# Fitting a minibinder to an archaeal DUF371 protein

The surface covered by this 75-residue minibinder consists mostly of loops, with exposed phenylalanines set among charged and polar side chains. It belongs to a DUF371 domain-containing protein from a Thermoprotei archaeon, and the binder meets it chiefly with its second and third strands and first helix. Every structure and binding outcome here is computed, not measured.

Target: MRTKSRIVVEELVARGHPNVQATHRTTFEITKETFLTPRGDCIIAVCASKGAADLSTAFKEAVKRDGTLIVIELHAGDLYEEIRAYGSKSLILTSPFSMVVRKSDYIDPRTIAIRANKAAADLKRELIDFLKDPRTVVRIVLKAFLEDY

Starting binder: MSVEYGGFRFFFDNDGGEYTLTFVRIKKNLSESEIKMTFELAEKFYDYLEENGLFEKIKTNEQLQKAFDEFLEKQ

Modelled complex:
């Protein structure tokens, strides 16, 4: 039996913001918007280069499948965080504004991954503290792991 | 869930009992006073949703819009 795995990769950049709290227990969000208030406690980065709608066709096809493993990497300076989550055939991926990763299986147009092992509150506080600086650039790498058909 | 108001789209989310208010700017050329008033209203609406248990009940944008319209009538 011949089984092949493929990895489809999407990259984007975003920035820190003084109002990043990252205390939301079930989601995290990366937004193209430049504003953030403390009540947006799911948002970990602003000024993002992509929202859900901007994901490549290949990446959208990969994650619009139940059970696709999605690994999300956050790189800021020497700091690193890894989140594991899953795709769904029900993903919409039409928001031009932002991307949301959820521990739940709730889906709206911003949702790029569900059943995540980490939300905003689970991210290392050292990383979050660095993301409070608006000069911080975070590189976000999304990896979708496809199994054979 | 979201509503548009004052040149912004406001997202009022409830994911497993965890609430958020986030937003994106839609319109340019807003004055500082317009921005301030719009955000103050959105934060009051957040409190209204929380105080009245509406975060748990509202599931669609249409339901959220109705609640927002009712809230605005009381302001």
């Amino acid at each position: 039996m011949r089984t092949k795995s493929r990895i489809v990769v999407e990259e984007l950049v975003a920035r820190g913001h003084p109002n990043v709290q990252a205390t939301h227990r079930t989601t995290f969000e990366i937004t193209k918007e430049t504003f953030l208030t403390p009540r947006g406690d799911c948002i970990i980065a602003v000024c993002a280069s992509k929202g859900a709608a901007d994901l490549s066709t290949a990446f959208k096809e990969a994650v619009k499948r139940d059970g696709t493993l999605i690994v999300i990497e956050l790189h800021a300076g020497d700091l690193y965080e890894e989140i594991r989550a899953y795709g769904s055939k029900s993903l919409i991926l039409t928001s031009p504004f932002s991307m949301v990763v959820r521990k739940s299986d709730y889906i709206d147009p911003r949702t790029i991954a569900i059943r995540a092992n980490k939300a905003a509150a689970d991210l290392k506080r050292e990383l979050i503290d660095f993301l409070k600086d608006p000069r911080t650039v975070v590189r976000i790498v999304l990896k979708a792991f496809l199994e054979d058909y | 869930m979201s509503v548009e108001y004052g040149g912004f789209r406001f997202f009022f989310d409830n994911d497993g009992g965890e609430y958020t208010l986030t937003f994106v700017r839609i319109k340019k050329n807003l004055s500082e006073s317009e921005i301030k008033m719009t955000f103050e209203l959105a934060e009051k609406f957040y409190d209204y949703l929380e105080e009245n248990g509406l975060f748990e009940k509202i599931k669609t944008n249409e339901q959220l819009q109705k609640a927002f319209d009712e809230f605005l009538e009381k302001q």

Each round mutates the best design so far, called the parent, and is compared with it.

## Round 1: E18S

E18S is predicted to strengthen binding and is kept. On the binder's third strand, glutamate touches target His24, Arg25 and Thr26, forming a salt bridge with the arginine. Serine retains only the His24 contact, including a backbone hydrogen bond. The salt bridge appears dispensable, and a smaller residue may fit this loop more easily.

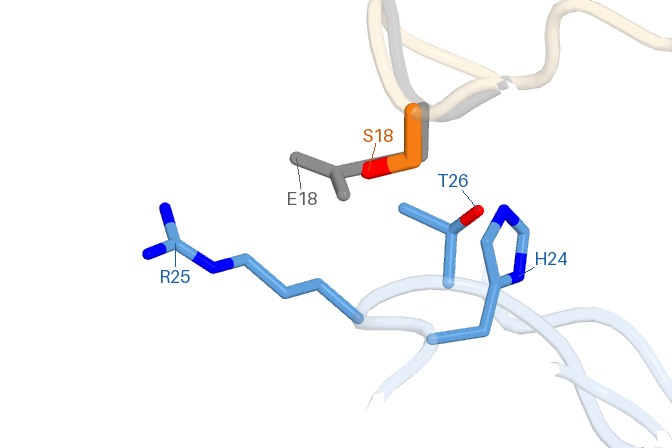
E18S beside target His24, Arg25 and Thr26, with the old side chain gray, the new one orange and target residues blue. Here and below, any dashes link polar atoms that lie close in one sampled model; only those that persist from model to model count as bonds in the text.

## Round 2: R9I

R9I outperforms the parent in silico and carries forward. Arginine on the second strand has no lasting target contact, whereas isoleucine rests against target Phe97. Covering an exposed aromatic ring with a hydrophobic side chain plausibly explains the gain.

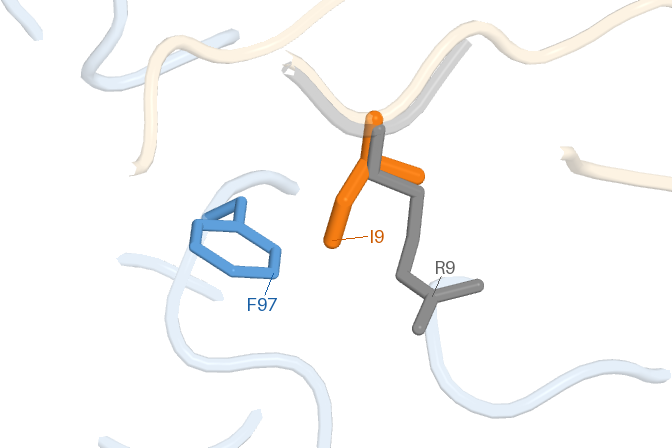
R9I with target Phe97.

## Round 3: I26E

I26E gives a poorer predicted binder and is dropped. This loop isoleucine grazes target Phe97, while glutamate makes no persistent contact. Although binder Phe8 now reaches target Phe35, a charge may be unwelcome at this hydrophobic edge.

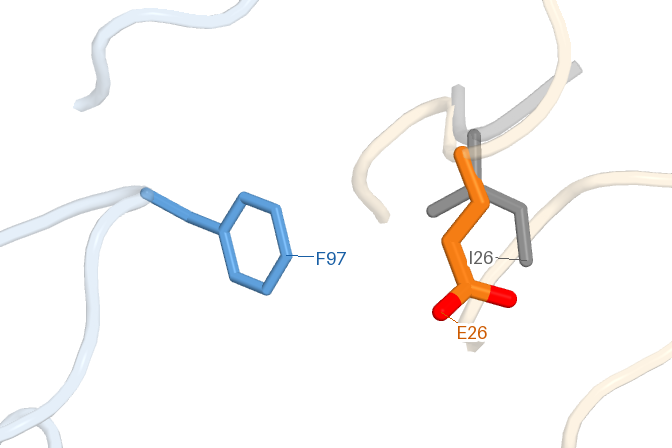
I26E with target Phe97.

## Round 4: D15E

D15E is predicted to weaken binding, so the parent stands. Both acids on the second strand hydrogen-bond to target Thr26 and Ser104 and pair with target Arg102. The longer glutamate gives up target Thr27 but adds a hydrogen bond to Thr26. Such similar contacts do not explain the setback.

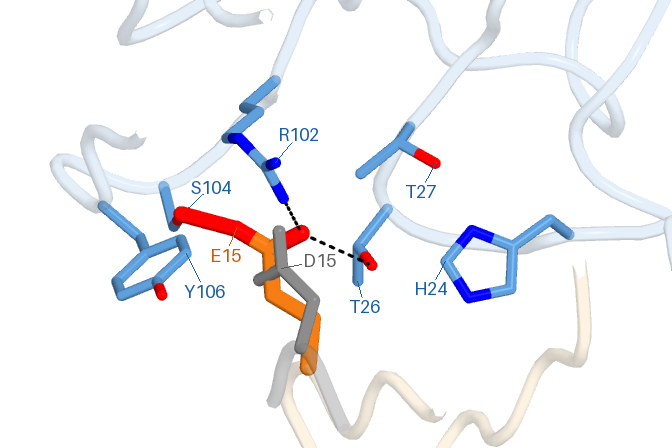
D15E with target Thr26, Thr27, Arg102 and Ser104.

## Round 5: A42N

A42N is predicted to be advantageous and joins the parent. Alanine in the first helix makes no regular target contact, while asparagine brushes target Thr37 and Arg39. Other contacts shift both ways: binder Asp13 gains a salt bridge with target Arg102, for example, and binder Phe23 leaves target Glu33. The benefit may come from this wider resettling.

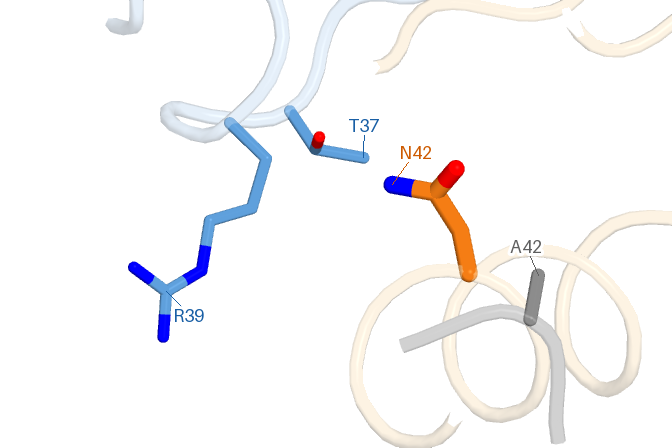
A42N with target Thr37 and Arg39.

## Round 6: L21K

L21K is predicted to destabilize the complex severely and is discarded. Leucine's backbone, on the third strand, hydrogen-bonds to the backbone of target Arg39. Lysine touches that arginine but loses the bond, and neighboring binder Thr20 loses contacts with target His24 and Arg39. A positive charge beside the arginine may push the strand out of position.

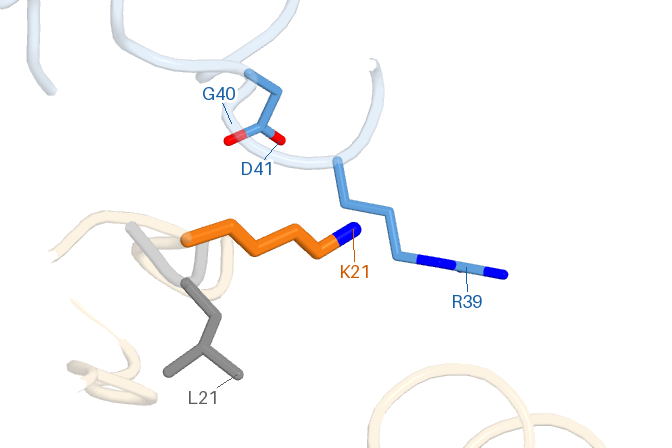
L21K with target Arg39, Gly40 and Asp41.

## Round 7: D15S

D15S underperforms badly in silico and is rejected. In this parent, the aspartate simply lies against target Thr26. With serine, the binder cannot be placed reliably, so no new contacts can be read. Losing an acid near target Arg102 is one possible cause.

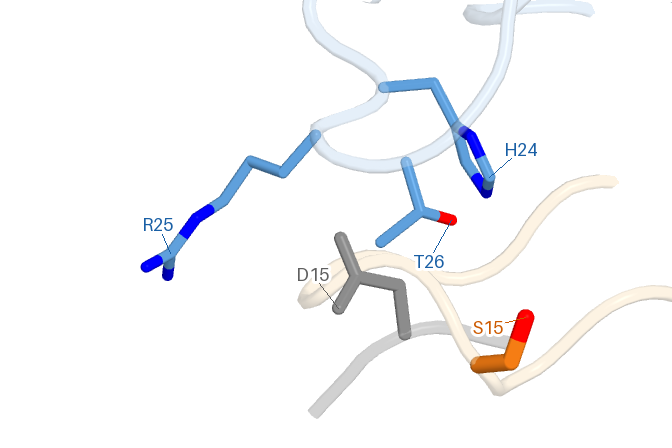
D15S with target His24, Arg25 and Thr26.

## Round 8: T20S

T20S makes a better predicted binder and is retained. Both third-strand residues touch target His24 and Cys42. Threonine hydrogen-bonds to target Asp41 and the Arg39 backbone, whereas serine bonds to the backbones of Asp41 and Cys42. Removing the methyl group may let the hydroxyl settle into this loop. Binder Asp13 also gains a backbone hydrogen bond with target His24.

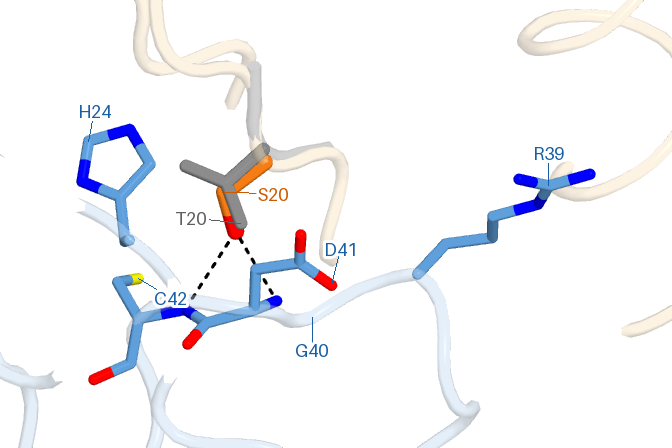
T20S with target His24, Arg39, Asp41 and Cys42.

## Round 9: D15E

On the updated parent, D15E is predicted to be tolerated, with no real change, and is not adopted. Glutamate preserves aspartate's contacts with target Thr26 and Ser104, adding a hydrogen bond to Thr26 and a salt bridge to target Arg102. The contrast with round 4 suggests that its effect depends on the surrounding sequence.

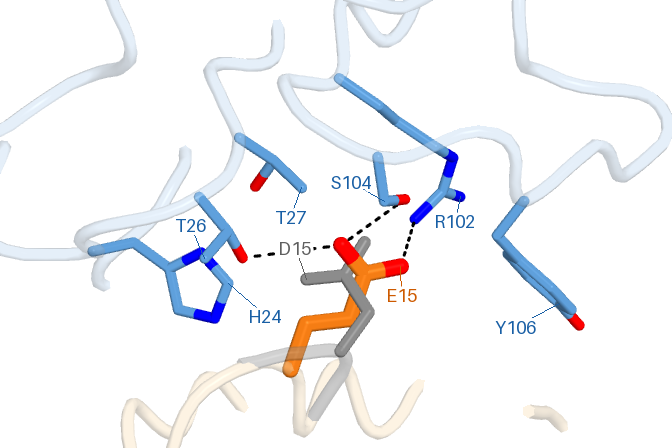
D15E with target Thr26, Arg102 and Ser104.

## Round 10: F23M

F23M is predicted to be highly damaging, and phenylalanine stays. Its ring on the third strand spans target Phe35 and Thr37, while methionine reaches only Phe35. Binder Ile35 also loses its contact with that target ring, and new contacts from binder Phe8 and Asn42 do not compensate. A broad, rigid side chain probably organizes this patch better than a flexible one.

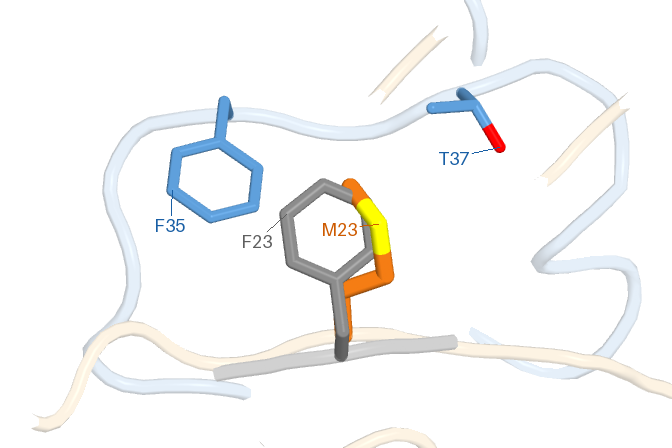
F23M with target Phe35 and Thr37.

## Round 11: N14A/F39M

Together, N14A/F39M are predicted to stabilize the complex, and both are kept. Position 14 on the second strand has no consistent target contact before or after. In the first helix, phenylalanine touches target Phe35 and Thr37, methionine only Thr37, and binder Glu43 gains a hydrogen bond to that threonine. The helix may sit more comfortably, but neither mutation can be credited alone.

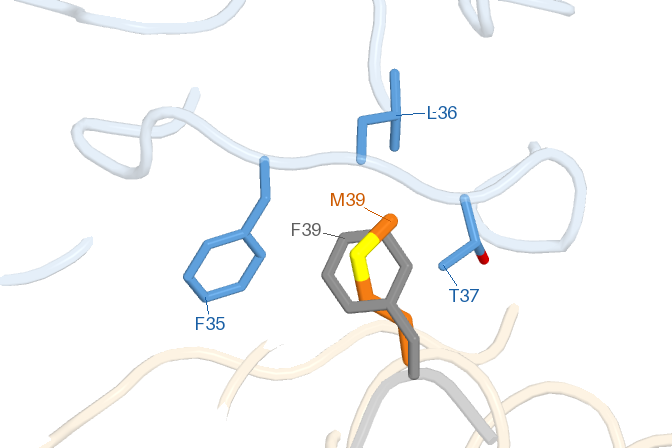
F39M with target Phe35, Leu36 and Thr37.

## Round 12: S20A/R25K

Predicted binding weakens with S20A/R25K, so neither is kept. Alanine still touches target His24, Asp41 and Cys42 but lacks serine's hydrogen bonds to the target backbone. Farther along the third strand, lysine keeps arginine's backbone hydrogen bond to target Glu33 and its contact with target Phe35, but loses the Glu33 salt bridge. Either polar loss could be responsible.

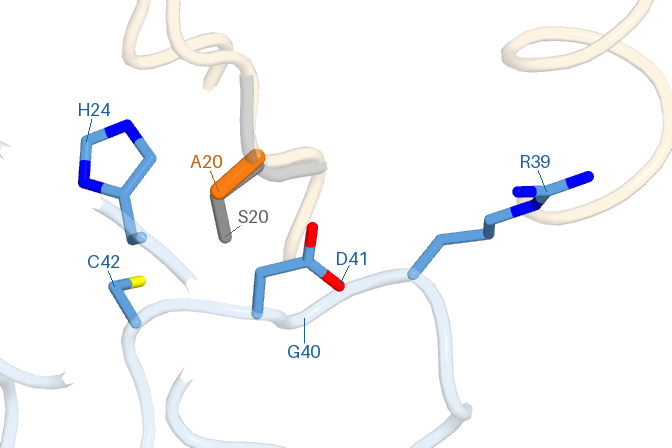
S20A with target His24, Asp41 and Cys42.

## Round 13: F11D

F11D underperforms in silico and is set aside. Phenylalanine on the second strand lies against target Arg110. Aspartate forms a salt bridge with that arginine but also sits close to target Asp108. Repulsion between the acids and loss of the aromatic surface probably outweigh the new pairing.

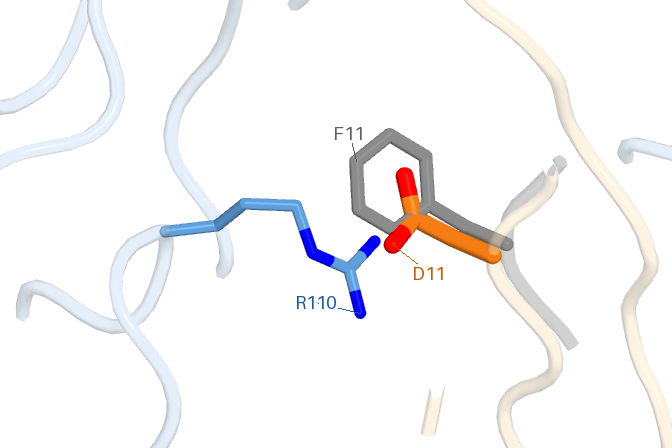
F11D with target Arg110.

## Round 14: V24A

V24A yields a poorer predicted binder, leaving the parent unchanged. Valine and alanine on the third strand both touch target Glu33 and Phe97. Elsewhere, binder Phe11 gains contact with Phe97, and binder Gly16 loses a backbone hydrogen bond to target Arg25, among other shifts. No clear cause emerges from these contacts.

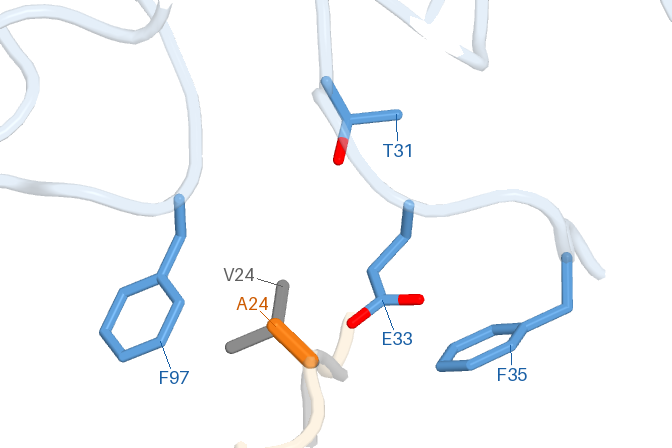
V24A with target Glu33, Phe35 and Phe97.

## Round 15: D15E/V24A/F55L

The combination D15E/V24A/F55L is predicted to strengthen binding and becomes the parent. Binder position 15 still touches target Thr26, and position 24 still meets target Glu33 and Phe97. Loop position 55 makes no sustained target contact with either side chain. Binder Phe11 now reaches target Phe97, and binder Glu50 pairs with target Arg39. Neither D15E nor V24A helps alone, so the gain may reflect an indirect effect of F55L or cooperation among the mutations.

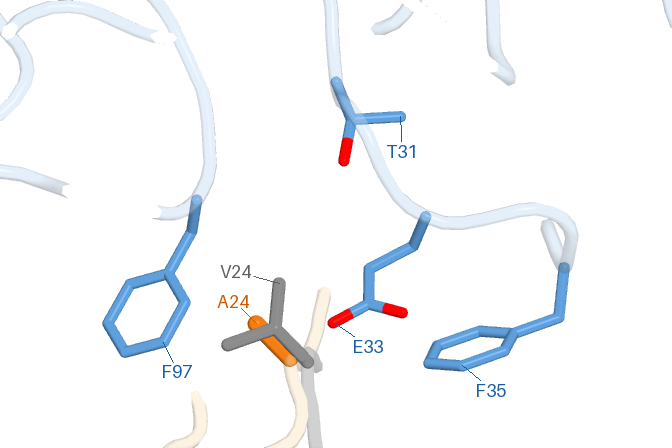
V24A with target Thr31, Glu33, Phe35 and Phe97.

## Round 16: T22Y/E43Y

T22Y/E43Y is predicted to be damaging and is not carried forward. On the third strand, threonine touches target Gly40 and Ile43; tyrosine keeps Ile43 but trades Gly40 for a hydrogen bond to target Glu29. In the helix, tyrosine adds contact with target Pro38 but loses glutamate's hydrogen bond to target Thr37. Binder Glu50's salt bridge to target Arg39 also disappears. Bulk or lost polar contacts could matter, and the two mutations cannot be separated.

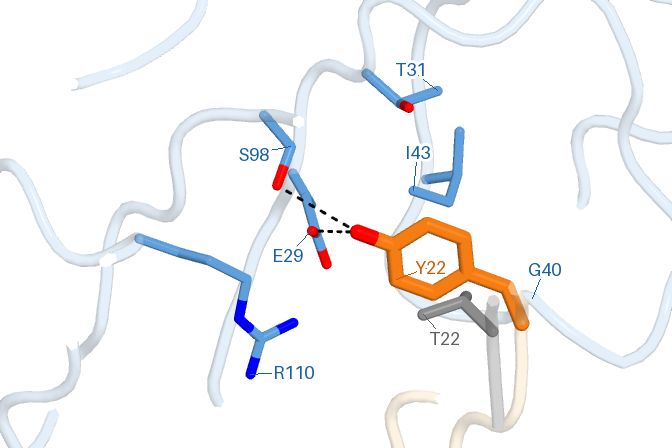
T22Y with target Glu29, Gly40 and Ile43.

## What this target wants from a binder

The best design comes from round 15. It is a far better predicted binder than the start, with a confidently modelled interface.

Final binder: MSVEYGGFIFFFDAEGGSYSLTFARIKKNLSESEIKMTMELNEKFYDYLEENGLLEKIKTNEQLQKAFDEFLEKQ

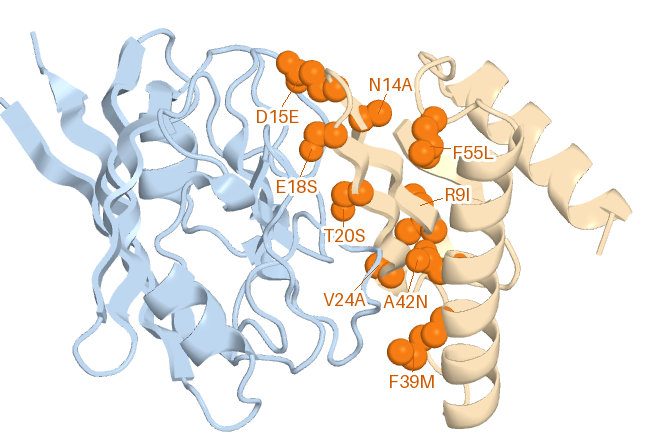
The final complex, with the target pale blue, the binder pale orange and side chains that differ from the start as orange spheres.

The predictions favor hydrophobic cover for the target's exposed rings. Binder Phe23, supported by Ile35 and Met39, meets target Phe35. Binder Ile9 and Phe11 cover target Phe97, with Phe11 also lying against target Arg110.

Along the third strand, they favor small serines at binder positions 18 and 20, facing the target loops around His24 and Asp41, and leucine at 21, whose backbone bonds to target Arg39. Binder position 15 does best with an acid, the choice depending on context.

Polar contacts complete the modelled interface. Binder Asn42 and Glu43 hydrogen-bond to target Thr37. Salt bridges join binder Asp13 to target Arg102 and Arg110, binder Arg25 to target Glu33, and binder Asp47 and Glu50 to target Arg39.

The predictions argue most strongly against lysine at binder position 21, serine at 15 and methionine at 23. They also disfavor aspartate at 11, glutamate at 26, V24A on its own, and the pairs S20A/R25K and T22Y/E43Y. An extra salt bridge is no guarantee of better predicted binding on this surface.